# A helical minibinder against a Sel1 repeat protein

The binder covers a mostly helical surface of a Sel1 repeat family protein from Linnemannia hyalina, where aromatic side chains lie among charged ones. It is a 91-residue minibinder that lays two helices across this surface. All structures and binding effects described here are computed, not measured.

Target sequence: MRNGGDYLEQDYSKALQWYLKASDAGNASAMFNIGFMYDDGRGVEQDAGKAMDWCLKASDSGDARAMFNIGFMYRIGRGVEQDDGKAMEWYTKARSAELAGVTA

Starting binder sequence: SEEEEEEEREEILLRILEIFLERAKEIMEEAMRALLKLAEIVEEAKKSGEITPEEEEKIYKKLYEPFKEVFRRTDELVIRDLREAERELRQ

Folding the sequences together gives this model.
Amino acid sequence: MRNGGDYLEQDYSKALQWYLKASDAGNASAMFNIGFMYDDGRGVEQDAGKAMDWCLKASDSGDARAMFNIGFMYRIGRGVEQDDGKAMEWYTKARSAELAGVTA
Amino acid sequence: SEEEEEEEREEILLRILEIFLERAKEIMEEAMRALLKLAEIVEEAKKSGEITPEEEEKIYKKLYEPFKEVFRRTDELVIRDLREAERELRQ
């Protein structure tokens, strides 16, 4: 049977190290994954503020998933003060980024 | 040298990771598109007064959990596949 979450936690910590390397190389998907790991507390202690910081970096690199997650964080007040207006602005950014990515 | 070989393995693994991250991103973007459409419906229902703030909160919690679950599952696949690639390169 499955032999424990210790291996999963070690895998998450090692994955975070790899994601940090990819982020240093400019990979926006890695930035998004790091942010989500902080939000979920996987491989690191949960920290909604750091999750927001990493999502903002991914958003600056054009990751629509990060824009969507930032909107949700504003909607529920996670890592920031709740603000429905800002949540809607971020959802709009996510939709726009998704549409811009369709040209390939 | 052994240092050069390790650096080459890390570069290969980094490129493989980029492929796995792109695959995971594509899967999550499908979930995101569906949730963005649902968010539009919720926003209009709130504007028209069809839902209460309590109902809205329940809907968003129901929307967010599947999104997080898709991330968790795709992230676990990335981690698993990277681990397998690393093992193969060590042989």

Each step edits the best design so far, called the reference, and is compared with it. Edited residues always belong to the binder.

## Step 1: Tyr64 to Arg, Arg83 to Lys

Against the reference, this variant has similar predicted affinity, so neither edit is kept. On helix 2, Tyr64 hydrogen-bonds to target Asp39 and Asn69 and rests on Phe72. Arginine keeps the Phe72 contact and forms a salt bridge with Asp39, but approaches the target's positive Arg78, which may offset the gain. Lys83 preserves the salt bridge to target Asp11.

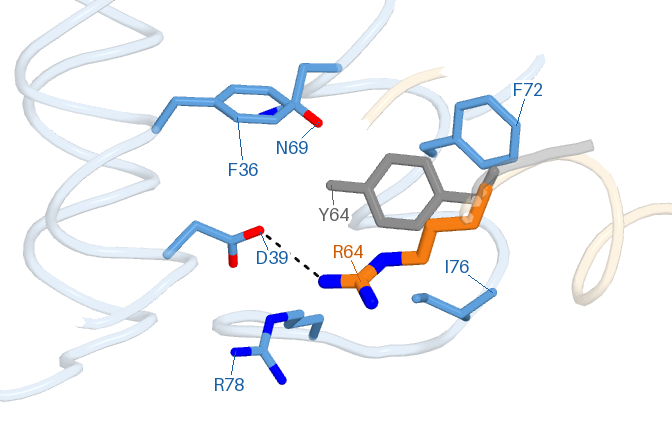
Tyr64 to Arg near target Asp39, Phe72 and Arg78, with the old side chain gray, the new one orange and target residues blue. Here and below, any dashes link polar atoms that lie close in one sampled model; some don't hold up in repeat predictions, and the text doesn't count them.

## Step 2: Leu14 to Trp, Glu56 to Trp, Tyr64 to Leu, Ile79 to Tyr

For these edits, the model expects binding to fall sharply, and the reference stays. The variant cannot be placed reliably, so only the old contacts offer clues. Leu14 sits against target Trp18 and Ala22, and Ile79 against Tyr12 and Ala15, where larger rings may not fit. The other edits remove the groups that pair Glu56 with target Arg75 and Tyr64 with target Asp39.

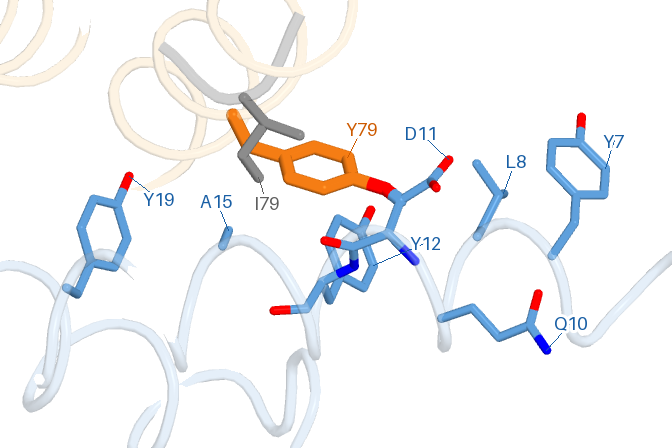
Ile79 to Tyr near target Asp11, Tyr12 and Ala15.

## Step 3: Met28 to Arg, Tyr64 to Phe

With this pair present, the binder's hold on the target is predicted to loosen greatly, and both are discarded. Met28, on helix 1, lies against target Phe32 and Arg65. Arginine leaves both and hydrogen-bonds to Asn33, perhaps repelled by Arg65. Phe64 touches target Phe68 and Phe72 but has no hydroxyl for Asp39 or Asn69. Either edit could be responsible.

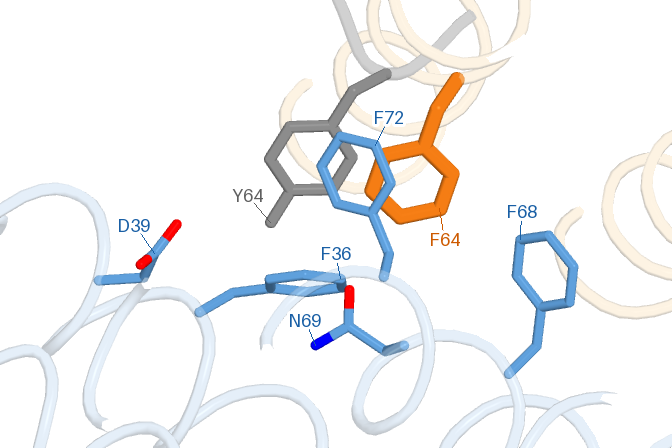
Tyr64 to Phe near target Asp39, Asn69 and Phe72.

## Step 4: Arg33 to Asn, Leu36 to Glu, Val78 to Ile, Leu82 to Ser

When these edits are tried, modelled binding drops steeply, and none is kept. No trustworthy bound arrangement emerges. In the reference, Arg33 pairs with target Glu98, Leu36 covers target Phe68 and Tyr91, Val78 meets target Tyr19, and Leu82 meets target Trp18. Putting polar groups in place of the leucines plausibly weakens the packing on those rings, though no edit is isolated.

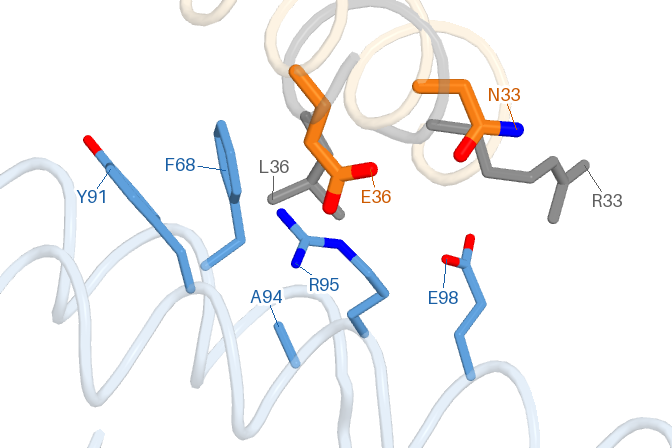
Leu36 to Glu and Arg33 to Asn near target Phe68, Tyr91 and Glu98.

## Step 5: Met28 to Asp, Phe67 to Trp, Phe71 to Leu, Asp75 to Phe

Introducing these edits raises the binder's predicted affinity, and all four enter the new reference. Asp28 gives up target Phe32 but forms a salt bridge with Arg65. Trp67 trades target Phe36 for Arg65 and Phe72, stays on Phe68, and hydrogen-bonds to Asn69, which binder Tyr64 releases. Leu71 still covers target Phe32 and Phe36.

Phe75 exchanges polar bonds with target Tyr19 and Arg42 for broad packing on those residues and on Tyr12, Phe36 and Met37. Charge pairing and added aromatic contact could both help, but the credit belongs to the set.

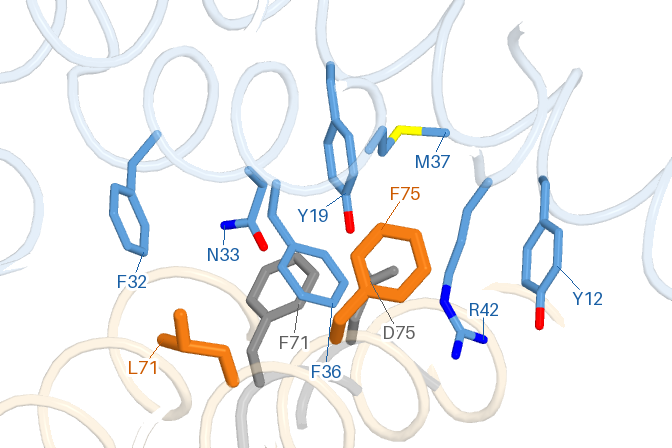
Asp75 to Phe and Phe71 to Leu near target Tyr19, Phe32 and Phe36.

## Step 6: Asp28 to Asn, Arg83 to Ile

This variant is predicted to bind about as well, leaving the reference unchanged. Asn28 still touches target Arg65, while Ile83 lies against target Tyr7 and Asp11. Both positions lose their salt bridges, which suggests that neither bridge is essential.

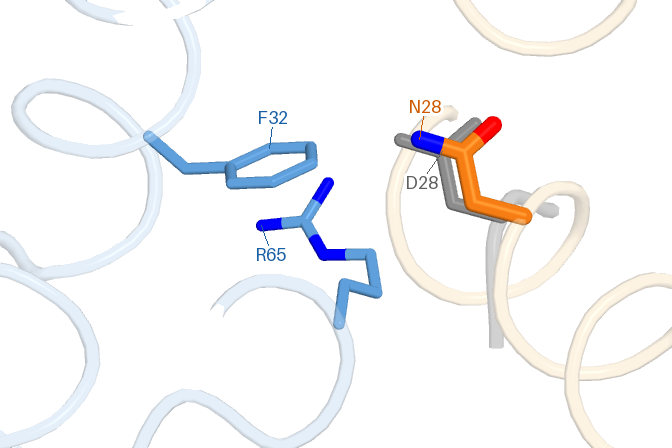
Asp28 to Asn beside target Phe32 and Arg65.

## Step 7: Leu35 to Ile, Val78 to Ala

Computed affinity for this pair is similar to that of the reference, which stays. Ile35 takes over leucine's hydrophobic contact with target Phe68. The short Ala78 hardly reaches target Tyr19, so valine's contact there seems to contribute little.

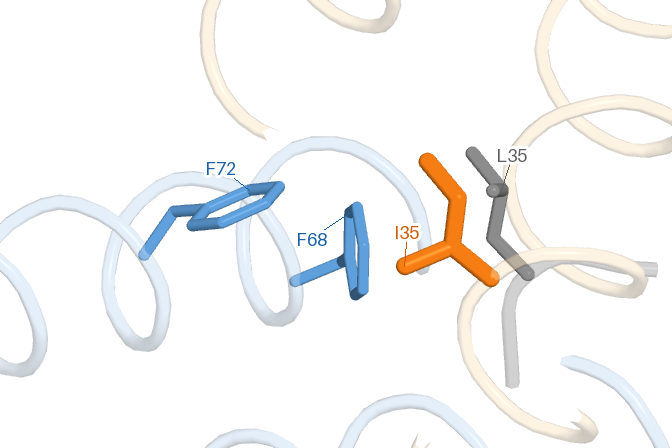
Leu35 to Ile beside target Phe68 and Phe72.

## Step 8: Glu43 to Ala, Leu63 to Tyr, Arg83 to Glu, Glu86 to Asp

For this set, the model expects binding to hold, and nothing is carried forward. Ala43 largely withdraws from target Met88, Tyr63 loses leucine's contact with target Phe72, and Glu83 no longer pairs with target Asp11. Asp86 keeps the salt bridge to target Lys14. The lost contacts appear to be secondary.

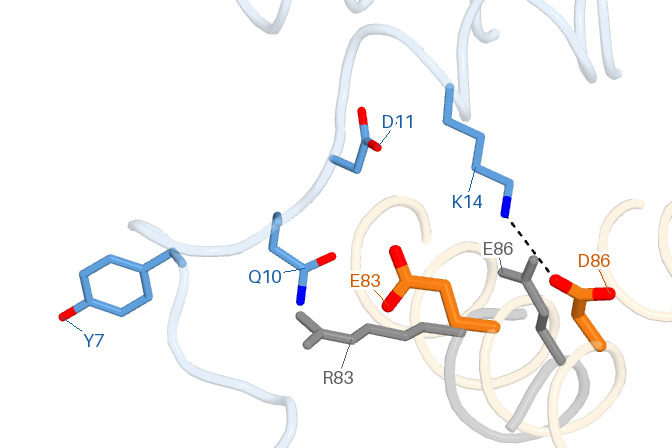
Arg83 to Glu and Glu86 to Asp near target Asp11 and Lys14.

## Step 9: Leu14 to Phe, Leu21 to Tyr

With these rings on helix 1, the binder's hold is expected to loosen, so the leucines stay. Phe14 keeps target Trp18 and Ala22 and adds Lys21. Tyr21 leaves target Ala30, reaches Tyr19 and hydrogen-bonds to Asn27. Meanwhile, binder Glu10 loses its contacts with target Trp18 and Lys21. Extra bulk against the target's small residues may shift the helix, outweighing the new contacts.

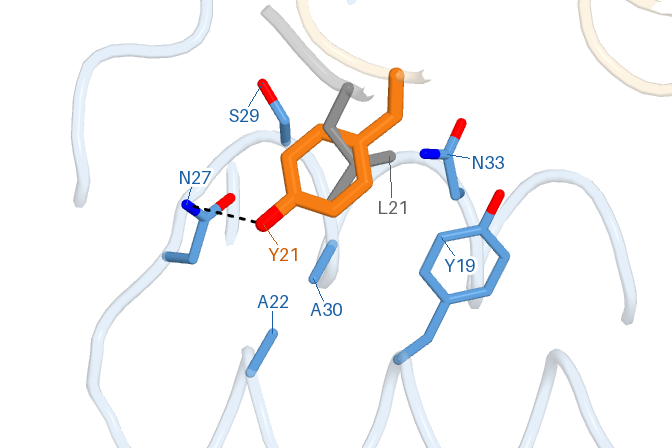
Leu21 to Tyr near target Asn27, Ser29 and Ala30.

## Step 10: Glu40 to Asp, Phe75 to Asn

When this pair is tried, binding rises according to the model, and both edits join the reference. On helix 1, Glu40 only grazes target Arg95, whereas the shorter Asp40 forms a salt bridge with it. Asn75 gives up much of phenylalanine's packing, keeps target Phe36 and hydrogen-bonds to Tyr19. A small polar group may suit this partly polar site better than a ring, although the salt bridge could also explain the gain.

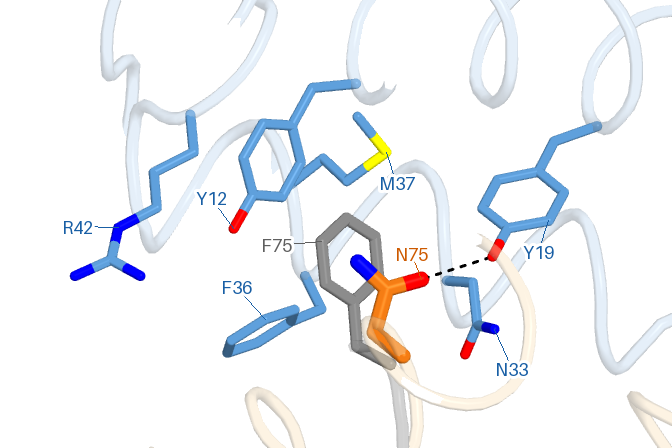
Phe75 to Asn near target Tyr19, Phe36 and Arg42.

## Step 11: Glu18 to Ser, Lys25 to Glu

Introducing these edits keeps predicted affinity level, and neither is adopted. Position 18 only brushes target Asn27 with either side chain. Glu25 stays against target Arg65 and gains a hydrogen bond to Ser29, but its charge sits near the target's Asp63, so the effects may cancel.

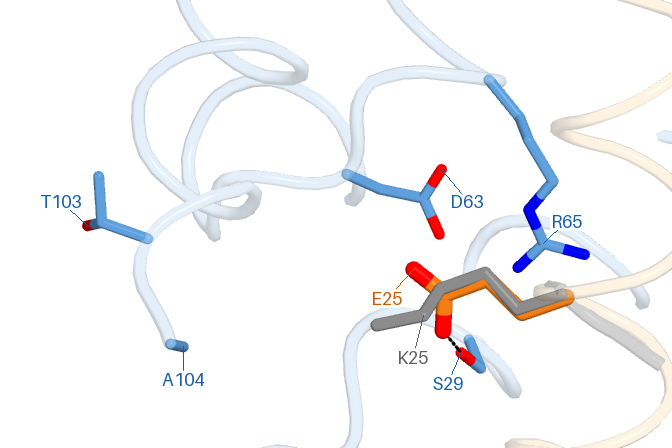
Lys25 to Glu near target Ser29, Asp63 and Arg65.

## Step 12: Tyr64 to His, Ile79 to Val

This variant binds about as well in the model, so the reference stands. His64 retains target Phe72 and Ile76 but loses Arg78 and the hydrogen bond to Asp39, which therefore looks dispensable here. The smaller Val79 reaches target Asp11, Tyr12 and Ala15 just as isoleucine does.

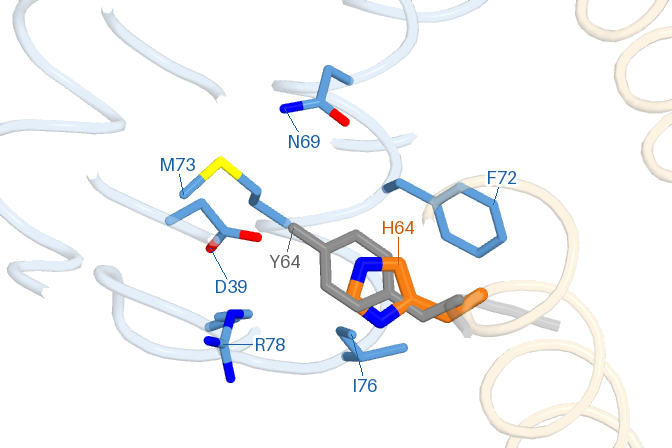
Tyr64 to His near target Asp39, Phe72 and Ile76.

## Step 13: Leu21 to Tyr, Lys25 to Val, Lys68 to Arg, Asn75 to Val

Relative to the reference, predicted affinity is far lower, and the set is discarded. Tyr21 spreads beyond target Ser29 and Ala30, while binder Leu17 loses target Trp18. This echoes step 9 and again suggests crowding. Val25 nearly loses target Arg65, and Val75 cannot hydrogen-bond to target Tyr19. Arg68 preserves the salt bridges to target Asp39 and Asp40, making it a less likely cause.

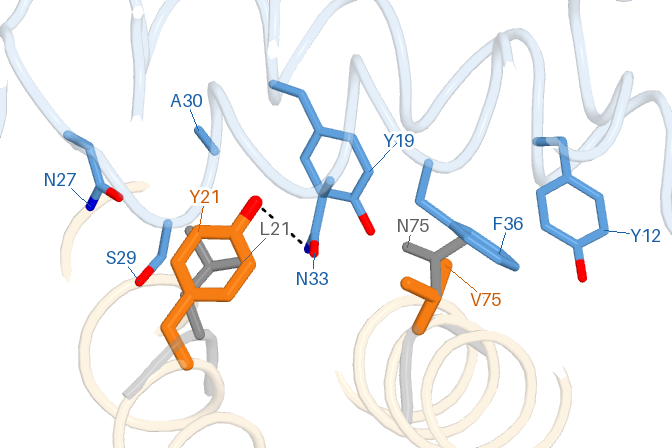
Leu21 to Tyr and Asn75 to Val near target Tyr19, Ala30 and Phe36.

## Step 14: Glu22 to Asp, Leu36 to Met, Leu63 to Met, Glu86 to Gln

For these edits, the model expects binding to hold, and the reference is unchanged. Position 22 makes no lasting target contact either way. Met36 stays on target Phe68 while trading Tyr91 and Arg95 for Ala94, and Met63 stays on target Phe72. Flexible hydrophobic chains seem adequate on these rings. Gln86 loses the salt bridge to target Lys14 without evident cost.

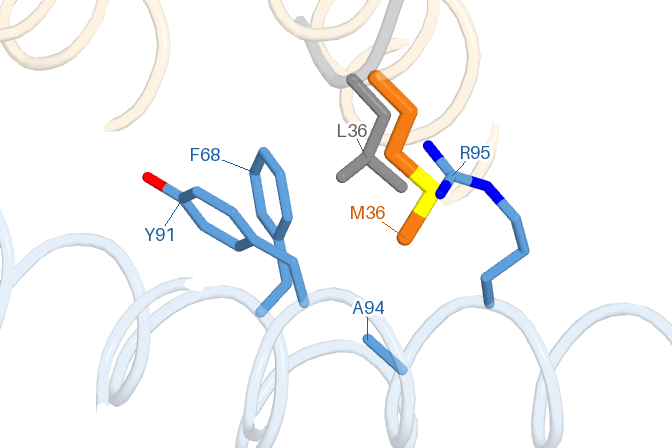
Leu36 to Met near target Phe68, Tyr91 and Ala94.

## Step 15: Trp67 to Leu, Asn75 to Glu

With this pair present, the predicted hold loosens, and neither edit is kept. Leu67 retains target Phe68 but loses Phe72 and the hydrogen bond to Asn69, which binder Tyr64 takes up. Glu75 leaves target Tyr19 and Phe36 for Tyr12. Both positions give up packing and a hydrogen bond, so either may account for the decline.

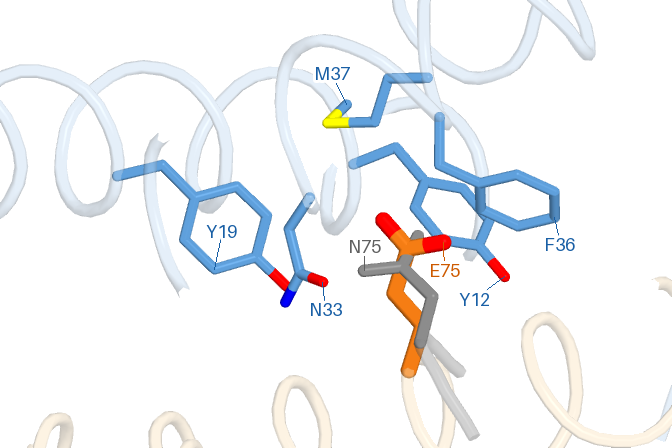
Asn75 to Glu near target Tyr12, Tyr19 and Phe36.

## Step 16: Glu22 to Leu, Asp28 to Glu, Glu57 to Leu, Glu86 to Arg

When this set is tried, modelled binding holds steady, and the reference stays. Glu28 preserves the salt bridge to target Arg65, while positions 22 and 57 have little or no target contact before or after. Arg86 brings a like charge near target Lys14 but gains contact with Trp18, which may compensate.

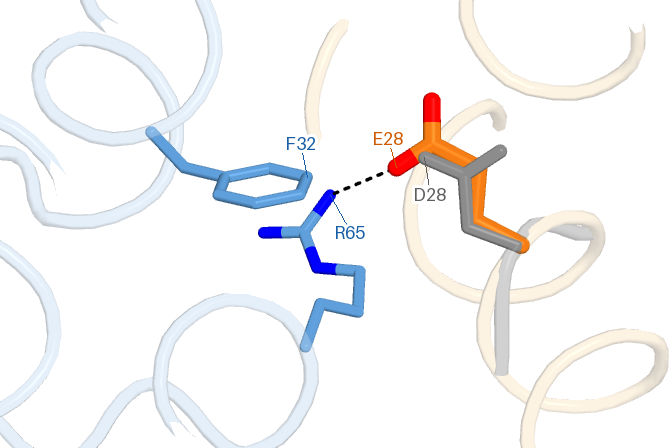
Asp28 to Glu beside target Phe32 and Arg65.

## The final design

The best design is the reference from step 10. It differs from the start at Asp28, Asp40, Trp67, Leu71 and Asn75, has a confidently modelled interface, and is predicted to bind more strongly.

Final binder sequence: SEEEEEEEREEILLRILEIFLERAKEIDEEAMRALLKLADIVEEAKKSGEITPEEEEKIYKKLYEPWKEVLRRTNELVIRDLREAERELRQ

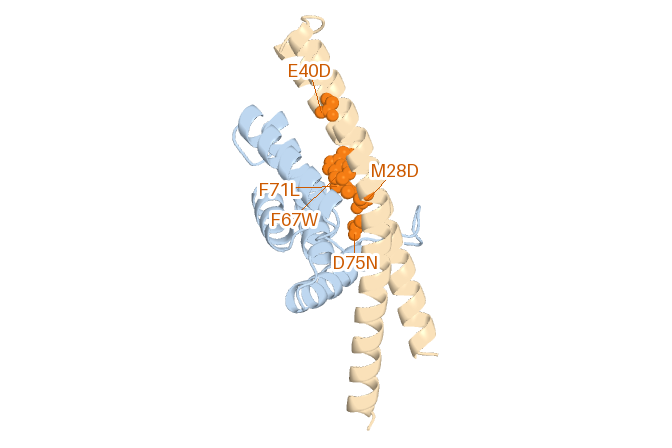
The final complex, with the target pale blue, the binder pale orange and side chains that differ from the start as orange spheres.

## What the target wants

The predictions favor hydrophobic cover for the target's aromatic rings. Binder leucines 13, 14, 17 and 82 surround target Trp18, and Leu71 covers target Phe32 and Phe36. Binder Met32, Leu35 and Leu36 meet target Phe68, with isoleucine tolerated at 35 and methionine at 36. Trp67 spans target Phe68 and Phe72 while hydrogen-bonding to Asn69.

Among polar contacts, the favored design has Asp40 facing target Arg95, Asn75 facing target Tyr19, and Lys68 facing target Asp39 and Asp40. Position 28 accepts aspartate, glutamate or asparagine beside target Arg65, and position 64 accepts tyrosine, histidine or arginine. Positions 22, 83 and 86 vary freely among the residues tried.

The predictions argue against large rings at binder positions 14, 21 and 79, arginine at 28, polar residues at 36 and 82, leucine at 67, and valine or glutamate at 75. Each of these appears only alongside other edits, so these cautions are inferences.